# Mutating a nanobody against a DUF5991 protein

The target is a DUF5991 domain-containing protein from Alloprevotella.

Target sequence: MNKKKTLGFKVKDASWQGTYEYYLQASELPPVFVGYTLDIKRNSCIFEGNGQMVTFRILCAVKNESENELTLVYGRSLSEMNSLSQSLQRSPSLVKLYRHNGKYYLQSPCIVDKKGRANVKVACEKLKASN

Starting nanobody, numbered sequentially along its chain: EVQLLESGGGEVQPGGSLRLSCAASGFSLSMSLTSWYRQAPGKQREWVSIIDSDGDTYYAESVKGRFTISRDNAKNTLYLQMSSLRAEDTAVYYCARPDFRRPGSGPNGFSNYWGQGTLVTVKP

Structure prediction before any mutation:
């Protein structure tokens, strides 16, 4: 029997706040890209995918937060559900964010690296939170 | 904040060369997808070239073989080397960086942060 757990939406350490980006080429000329963002604000964490066949925007619940790792799980969808967002809802994990010496990495079942390997750490860039 | 500042435009004769520069701040070119676009008078802005974080380059057919995109990661500066210039290359040239949270209708599929542009005039 699974024990239900209520998770919050706040990241405790403000140093996580920002917008984290990763992108990957989806097609040939002109090149078309898929972009993934994780936007961490004081009271929300939003994981978003945009691009060819990739469309989702998910409010994340915080499952675990340590000094160098943030584990986020599906909270609720902020956009129209599709097969990808339904798959992400059923996944046991949504996205992890890692940091080490000012460098950042994302990991998600829906993110592949340039070699096509899913759910591995990929380097990403932290930007100031957008307006 | 993301900022882009183009320079290096000017007048040239047909067949001439110019190098455009784009100083970037608020993000790292080594981690980013960055582009050159251009807009001729009375025309829509069009994609010219893209360089990705791995340094792979892509070009619009109209400039392939004549233009070269490159960057200097230490200076965080994007370049467009233009050669064999033609009258139809006359345009304001912009550097750009996509905002991956804002889908768009452009060739990269996203709305961009833009610089102010630099004018290139190829004399008839």
């Amino acid at each position: 029997m699974n024990k239900k757990k209520t998770l919050g939406f706040k990241v405790k350490d403000a140093s996580w706040q920002g917008t984290y980006e990763y992108y990957l080429q989806a097609s040939e000329l002109p090149p078309v890209f898929v972009g993934y963002t994780l936007d961490i604000k004081r009271n929300s964490c939003i994981f978003e995918g945009n691009g060819q066949m990739v469309t989702f925007r998910i409010l994340c619940a915080v499952k675990n937060e340590s000094e160098n790792e943030l584990t986020l799980v599906y909270g609720r969808s902020l956009s129209e559900m599709n097969s990808l967002s339904q798959s992400l809802q059923r996944s046991p994990s949504l996205v992890k964010l890692y940091r080490h010496n000012g460098k950042y990495y994302l990991q998600s079942p829906c993110i592949v690296d340039k070699k096509g390997r899913a759910n591995v750490k990929v380097a990403c860039e932290k930007l100031k939170a957008s307006n | 904040e993301v900022q882009l500042l183009e320079s290096g435009g000017g007048e040239v004769q047909p067949g001439g060369s110019l190098r455009l520069s784009c100083a970037a701040s608020g993000f790292s070119l080594s981690m980013s997808l960055t582009s050159w676009y251009r807009q001729a008078p009375g025309k829509q802005r069009e994609w010219v070239s893209i360089i990705d974080s791995d340094g792979d380059t892509y070009y619009a057919e109209s400039v392939k073989g004549r233009f070269t995109i490159s960057r200097d990661n230490a200076k965080n500066t994007l370049y467009l080397q233009m050669s064999s210039l033609r009258a139809e290359d006359t345009a304001v040239y912009y550097c750009a960086r996509p905002d991956f949270r804002r889908p768009g209708s452009g060739p990269n599929g996203f709305s961009n942060y833009w610089g102010q542009g630099t004018l290139v005039t190829v004399k008839p």

All structures and binding outcomes here are computer predictions, and none has been measured.

## 1. S53W

Q: What happens when S53, in the nanobody's CDR2, becomes tryptophan?

A: Computed binding goes down sharply. The serine hydrogen bonds to target Y23 through both backbone and side chain, while the mutant cannot be placed reliably on the target. A broad, rigid ring may fit poorly beside Y23. The starting design remains the parent.

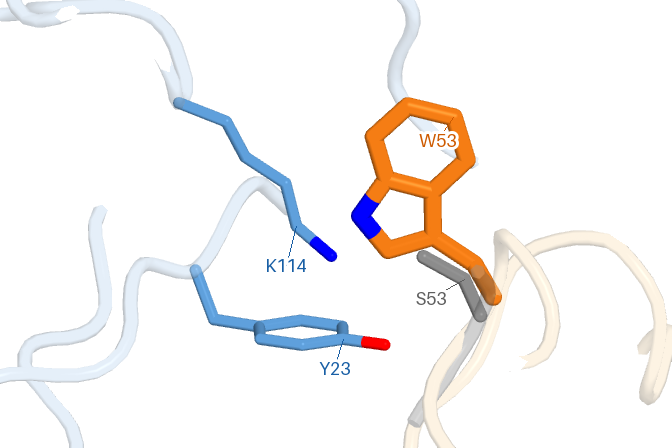
S53W beside target Y23 and K114, with the old side chain in gray, the new one in orange and target residues in blue. These views use one predicted model apiece and draw its polar contacts as dashes; the text counts only contacts that most of the models share.

## 2. L33D

Q: How does L33D, in CDR1, fare?

A: It gives a large predicted loss. The leucine lies against the aromatic rings of target Y23 and F33, and with aspartate no dependable binding pose emerges. Burying a charge against those rings is probably costly. The parent is unchanged.

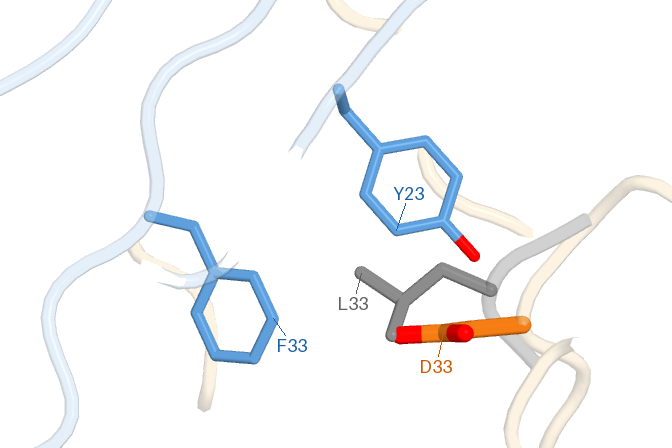
L33D with target Y23 and F33.

## 3. S32R and Y58L

Q: What comes of pairing S32R in CDR1 with Y58L in CDR2?

A: The pair is predicted to be deleterious and is dropped. Binder S32 hydrogen bonds to target Y23 and E125, whereas arginine forms a salt bridge with target E21 and rests against E125 and L127. Leucine at binder position 58 still touches target P31 but lacks the tyrosine's hydrogen bond to Q25. The lost hydrogen bonds may outweigh the new contacts, though either mutation could be responsible.

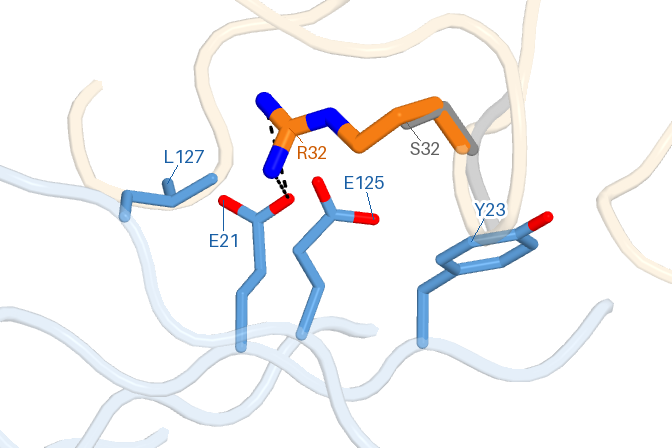
S32R among target E21, Y23, E125 and L127.

## 4. R97L

Q: What does leucine do in place of R97 in CDR3?

A: Computed binding falls steeply, so the arginine stays. It forms salt bridges with target E21 and E125, and the mutant has no trustworthy pose. Leucine cannot pair with these glutamates, which suggests that this acidic patch needs a positive partner.

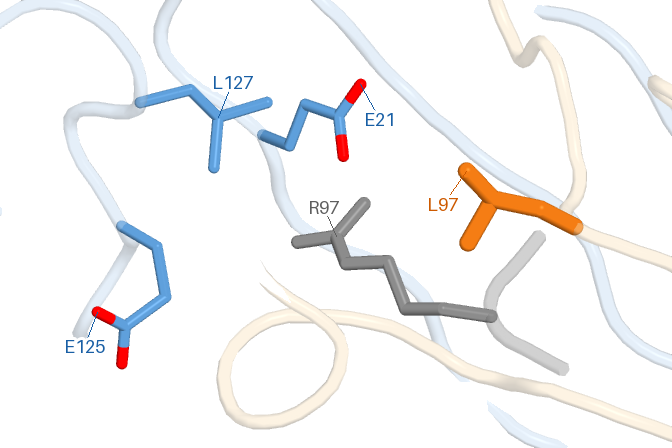
R97L near target E21, E125 and L127.

## 5. L33A

Q: What if binder L33 is shortened to alanine?

A: This is a predicted gain. Alanine keeps the contacts with target Y23 and F33 and adds a backbone hydrogen bond to Y23. Elsewhere, binder P98 meets target F33 and binder W47 meets target L29, although binder S32 and Y58 lose hydrogen bonds. A smaller side chain may let the nanobody settle closer to the aromatic surface. The L33A mutant becomes the parent.

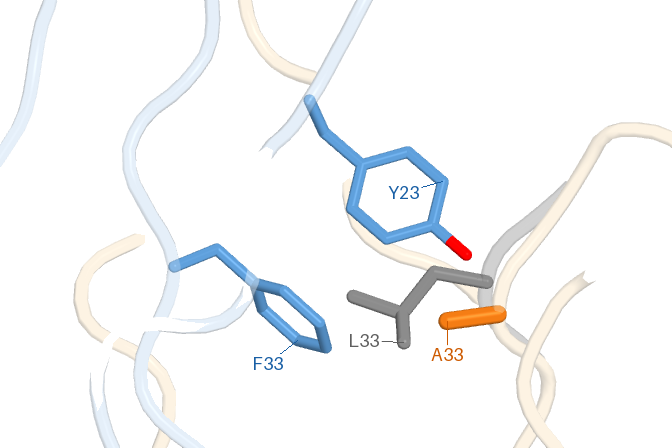
L33A beside target Y23 and F33.

## 6. M31W

Q: How does the parent respond to M31W in CDR1?

A: Computed binding goes down, and methionine is kept. Both side chains lie along target A123, C124 and E125, so the larger ring finds no new partner. Binder W47 loses touch with target P30 while binder S53 leans on target Y23, but these shifts do not clearly explain the result.

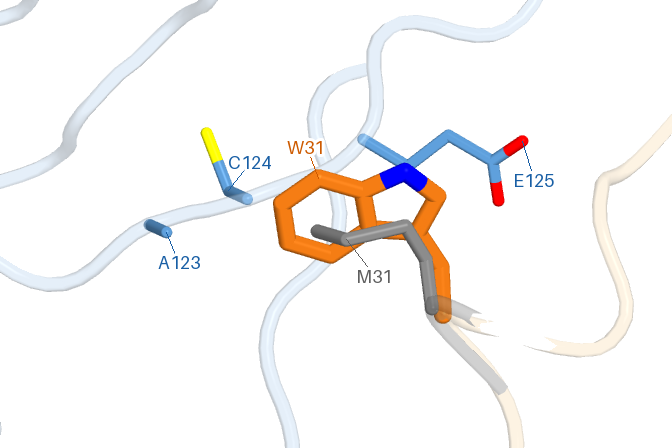
M31W alongside target A123, C124 and E125.

## 7. A33Y and P103S

Q: What is the effect of A33Y in CDR1 together with P103S in CDR3?

A: The predicted loss is large, and neither is carried forward. Tyrosine keeps the alanine's contacts and reaches target L24 and Q25 as well, but binder S53 loses its hydrogen bonds to target Y23. Serine at binder position 103 gives up the proline's contact with target N50. The tyrosine may push CDR2 out of place, though its effect cannot be separated from that of P103S.

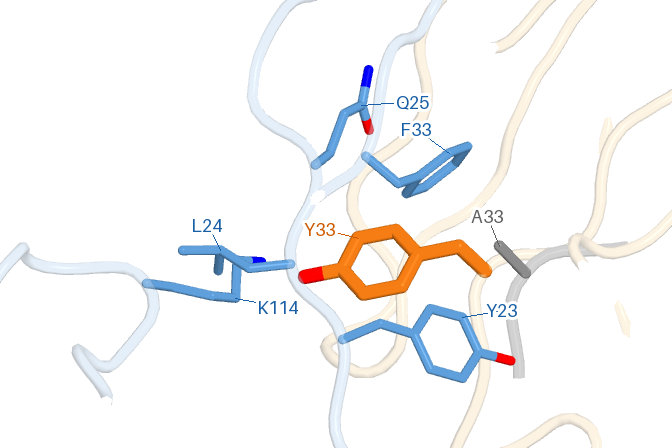
A33Y with target Y23, L24, Q25, F33 and K114.

## 8. S28A and Y59I

Q: What do S28A in CDR1 and Y59I in CDR2 do together?

A: They are predicted to be neutral, and the parent stands. Alanine loses the serine's side-chain hydrogen bond to target E125 but keeps the backbone one. Binder position 59 only grazes target L29, as either tyrosine or isoleucine. Neither original side chain appears essential, although a salt bridge gained between binder R97 and target E125 may offset a cost.

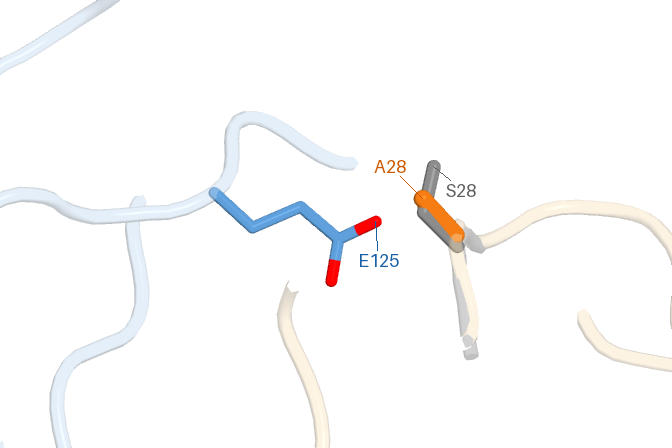
S28A next to target E125.

## 9. S32Y and F110M

Q: How does a mutant with S32Y in CDR1 and F110M in CDR3 compare?

A: Its computed binding drops far below the parent's, so it is discarded. In this parent, binder S32 only brushes target Y23, while tyrosine hydrogen bonds to target E21 and touches E125. Binder F110 sits against target F33 and N50, and methionine retains only N50. Losing the contact between aromatic rings is a plausible cause, as is the added bulk at position 32.

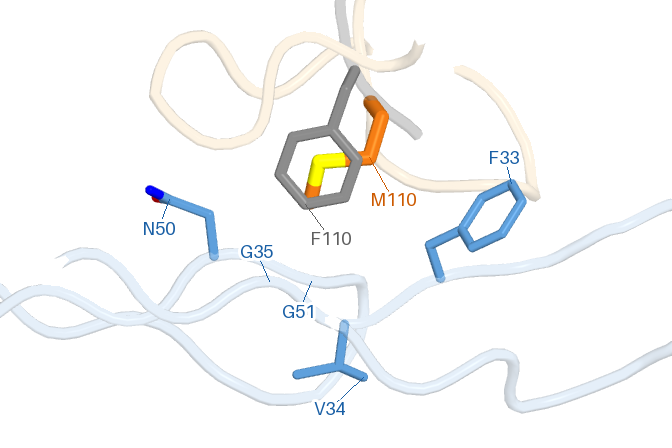
F110M near target F33, V34, G35, N50 and G51.

## 10. F27R and Y58G

Q: What follows from F27R in CDR1 plus Y58G in CDR2?

A: The combination is predicted to be strongly deleterious and is not kept. Binder F27 hardly reaches the target, whereas arginine forms salt bridges with target E21 and E125. However, glycine gives up the tyrosine's contact with target E28, and binder S28 loses its backbone hydrogen bond to target E125. Either mutation might unsettle its loop by more than the new salt bridges can repay.

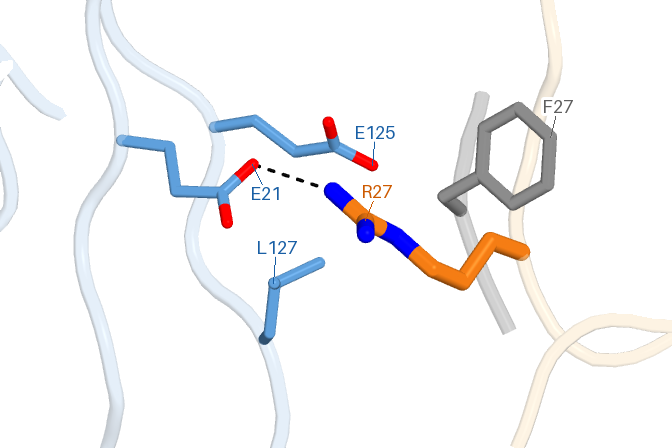
F27R with target E21, E125 and L127.

## 11. F100M and F110Y

Q: What happens when CDR3 takes both F100M and F110Y?

A: The result is a predicted loss, and both phenylalanines stay. Binder F100 spans target E21, Y23, F33 and G35, with a backbone hydrogen bond to N50, while methionine keeps only E21 and Y23. Binder Y110 adds hydrogen bonds to the target backbone at G35 and N50, but binder S53 loses its own to target Y23. A flat ring at position 100 may cover these strands better, though no mutant tests that alone.

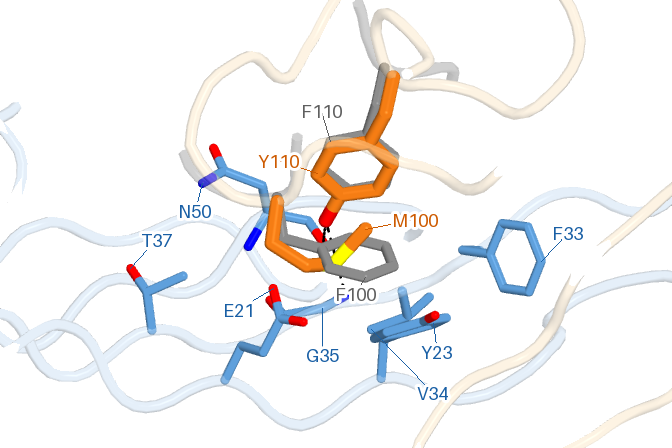
F100M and F110Y among target residues including E21, Y23, F33, G35 and N50.

## 12. M31F

Q: What does phenylalanine do in place of binder M31?

A: Computed binding is about level, so the parent is retained. The ring touches target A123, C124 and E125, just as methionine does. The contact changes elsewhere match those of M31W, so they do not explain why the two mutants differ. Tryptophan may simply be too large.

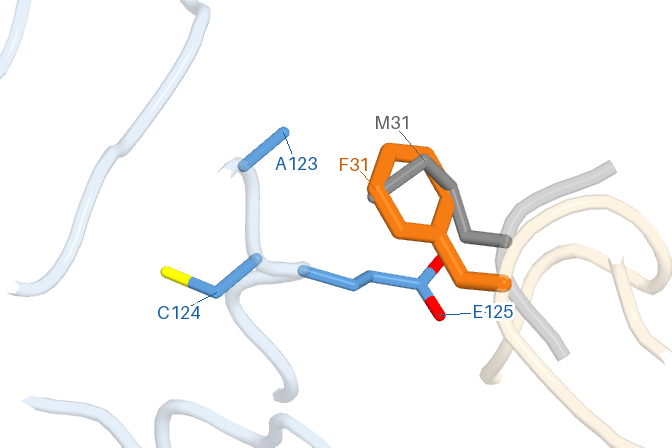
M31F beside target A123, C124 and E125.

## 13. D52L

Q: How does D52L, in CDR2, turn out?

A: It brings a large predicted loss and is dropped. The aspartate makes only glancing contact with target Y23 and Q25, yet the leucine mutant yields no convincing complex. A small polar side chain may be needed here, either to support the loop or to suit the polar tips of those target residues.

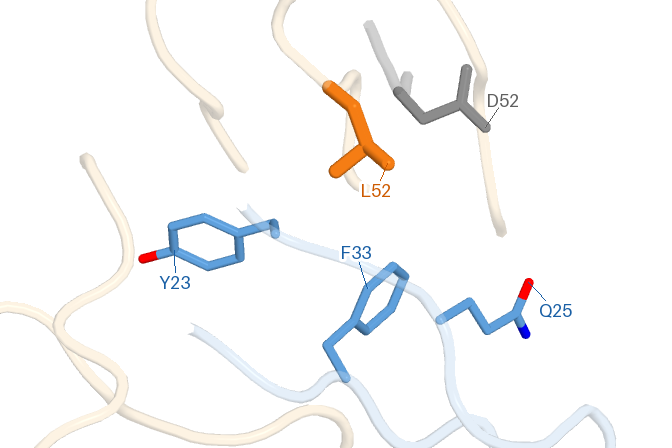
D52L near target Y23, Q25 and F33.

## 14. F110W

Q: What if binder F110 grows to tryptophan?

A: The mutation is predicted to be neutral and is not adopted. Tryptophan preserves the contacts with target F33 and N50, reaches G35 and hydrogen bonds to the F33 backbone. Meanwhile, binder F100 and N108 lose backbone hydrogen bonds to the target. The gains and losses may roughly cancel.

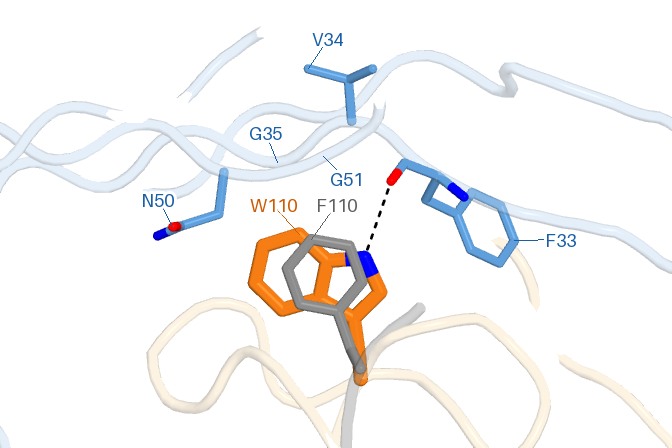
F110W with target F33, V34, G35, N50 and G51.

## 15. A33F and Y58F

Q: What is the outcome of making A33F and Y58F in the nanobody?

A: Computed binding goes down a long way, leaving the parent in place. The new ring at binder position 33 adds contact with target Q25, while binder position 58 shifts from target E28 to L29. As in the A33Y mutant, binder S53 loses its hydrogen bonds to target Y23. The repetition suggests crowding by a ring at position 33, although both mutants carry a second mutation.

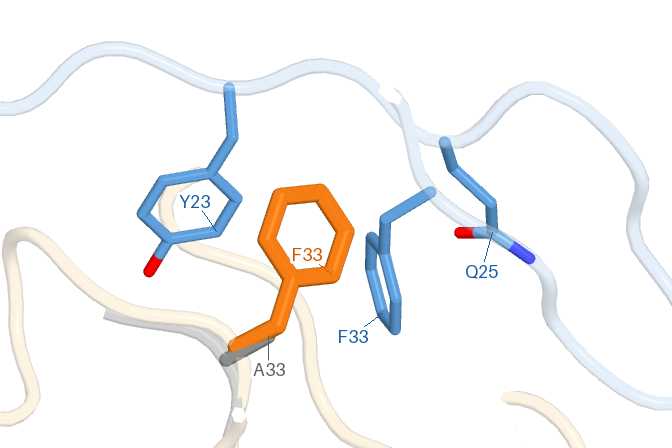
Binder mutation A33F beside target Y23, Q25 and F33.

## 16. I50L and D52N

Q: How do I50L and D52N, both in CDR2, fare together?

A: Computed binding goes up, and both mutations join the parent. Leucine touches target P31 and F33, as isoleucine does. Asparagine hydrogen bonds to target Y23 and Q25, which the aspartate scarcely reaches, and binder Y58 gains contact with target Q25. An amide can both donate and accept hydrogen bonds, which may suit this spot, but I50L could also contribute.

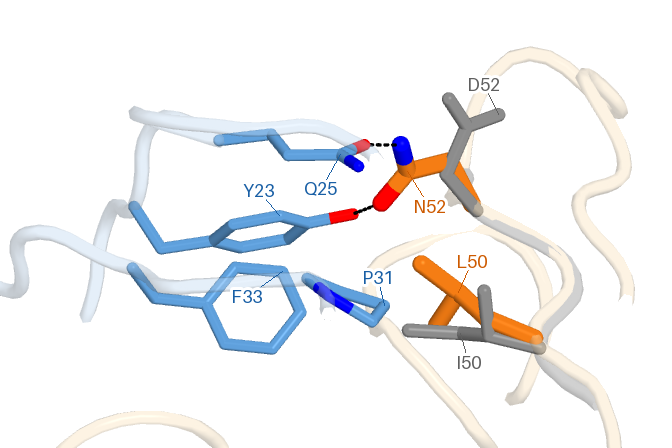
I50L and D52N with target Y23, Q25, P31 and F33.

## 17. A33S

Q: What does serine do in place of binder A33?

A: There is no clear predicted gain or loss, so alanine stays. Serine still sits against target Y23 and F33, though without the backbone hydrogen bond to Y23. The position seems to tolerate a small, uncharged polar group.

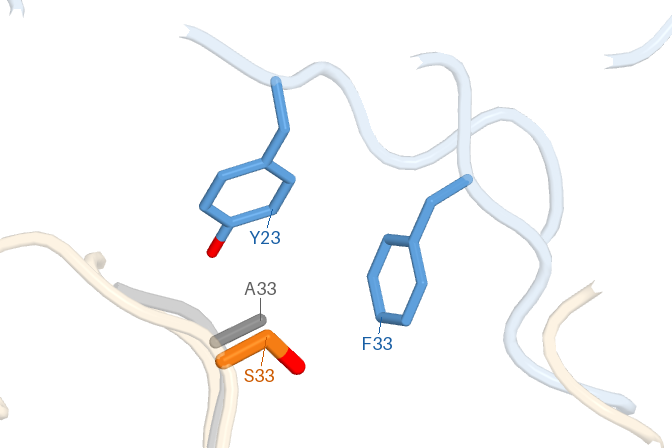
A33S next to target Y23 and F33.

## 18. A33P and S53R

Q: What comes of combining A33P in CDR1 with S53R in CDR2?

A: The pair is predicted to be beneficial, and both are kept. Proline stays against target Y23 and F33 but loses the alanine's backbone hydrogen bond. Arginine retains the serine's backbone hydrogen bond to target Y23, bonds to that residue's backbone and lies along Y22 and Y23. Its flexible chain may fit where tryptophan's ring does not, though the credit cannot be divided between the two mutations.

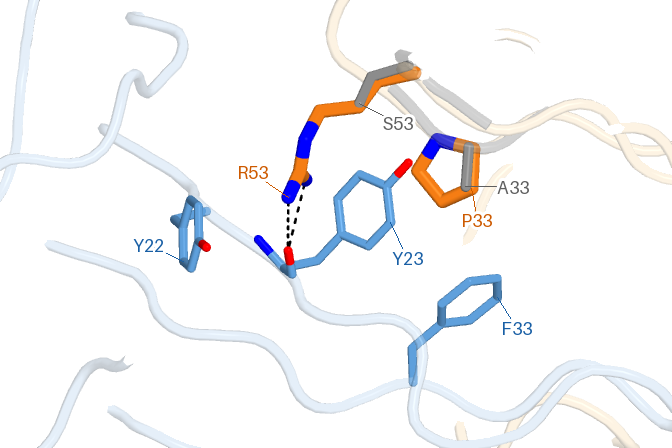
S53R and A33P with target Y22, Y23 and F33.

## The final design

The best design overall carries L33P, I50L, D52N and S53R, for a large predicted gain over the starting nanobody.

Final sequence: EVQLLESGGGEVQPGGSLRLSCAASGFSLSMSPTSWYRQAPGKQREWVSLINRDGDTYYAESVKGRFTISRDNAKNTLYLQMSSLRAEDTAVYYCARPDFRRPGSGPNGFSNYWGQGTLVTVKP

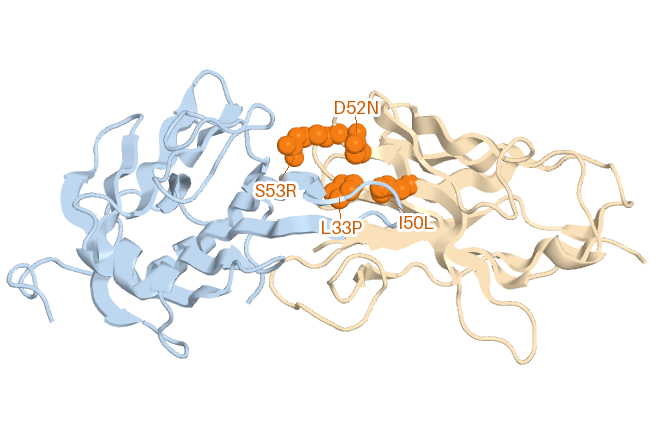
The whole final complex, with the target in pale blue, the binder in pale orange and side chains that differ from the start as orange spheres.

## What this target wants from a binder

The predictions favor a close fit around target Y23 and F33. Binder position 33 does best with a compact, uncharged residue such as alanine, serine or proline. In CDR2, the favored combination is leucine at 50 against target P31 and F33, asparagine at 52 bonded to target Q25, and arginine at 53 bonded to target Y23.

In CDR3, the predictions favor keeping R97 opposite target E21, and they appear to favor aromatic rings at 100 and 110 against target F33. Around this core, binder M31 covers target A123 to E125, where phenylalanine serves about as well. Binder D54 and R101 form salt bridges with target K114 and D39 respectively, though no mutant tests them.

The single mutations to avoid, on these predictions, are aspartate at binder position 33, leucine at 52 or 97, and tryptophan at 31 or 53. Paired mutants also cast doubt on rings at 33, bulky residues at 32 and removal of the ring at 58. Extra salt bridges do not guarantee a predicted gain, and every modelled complex that loses the hydrogen bonds between binder position 53 and target Y23 fares worse than its parent.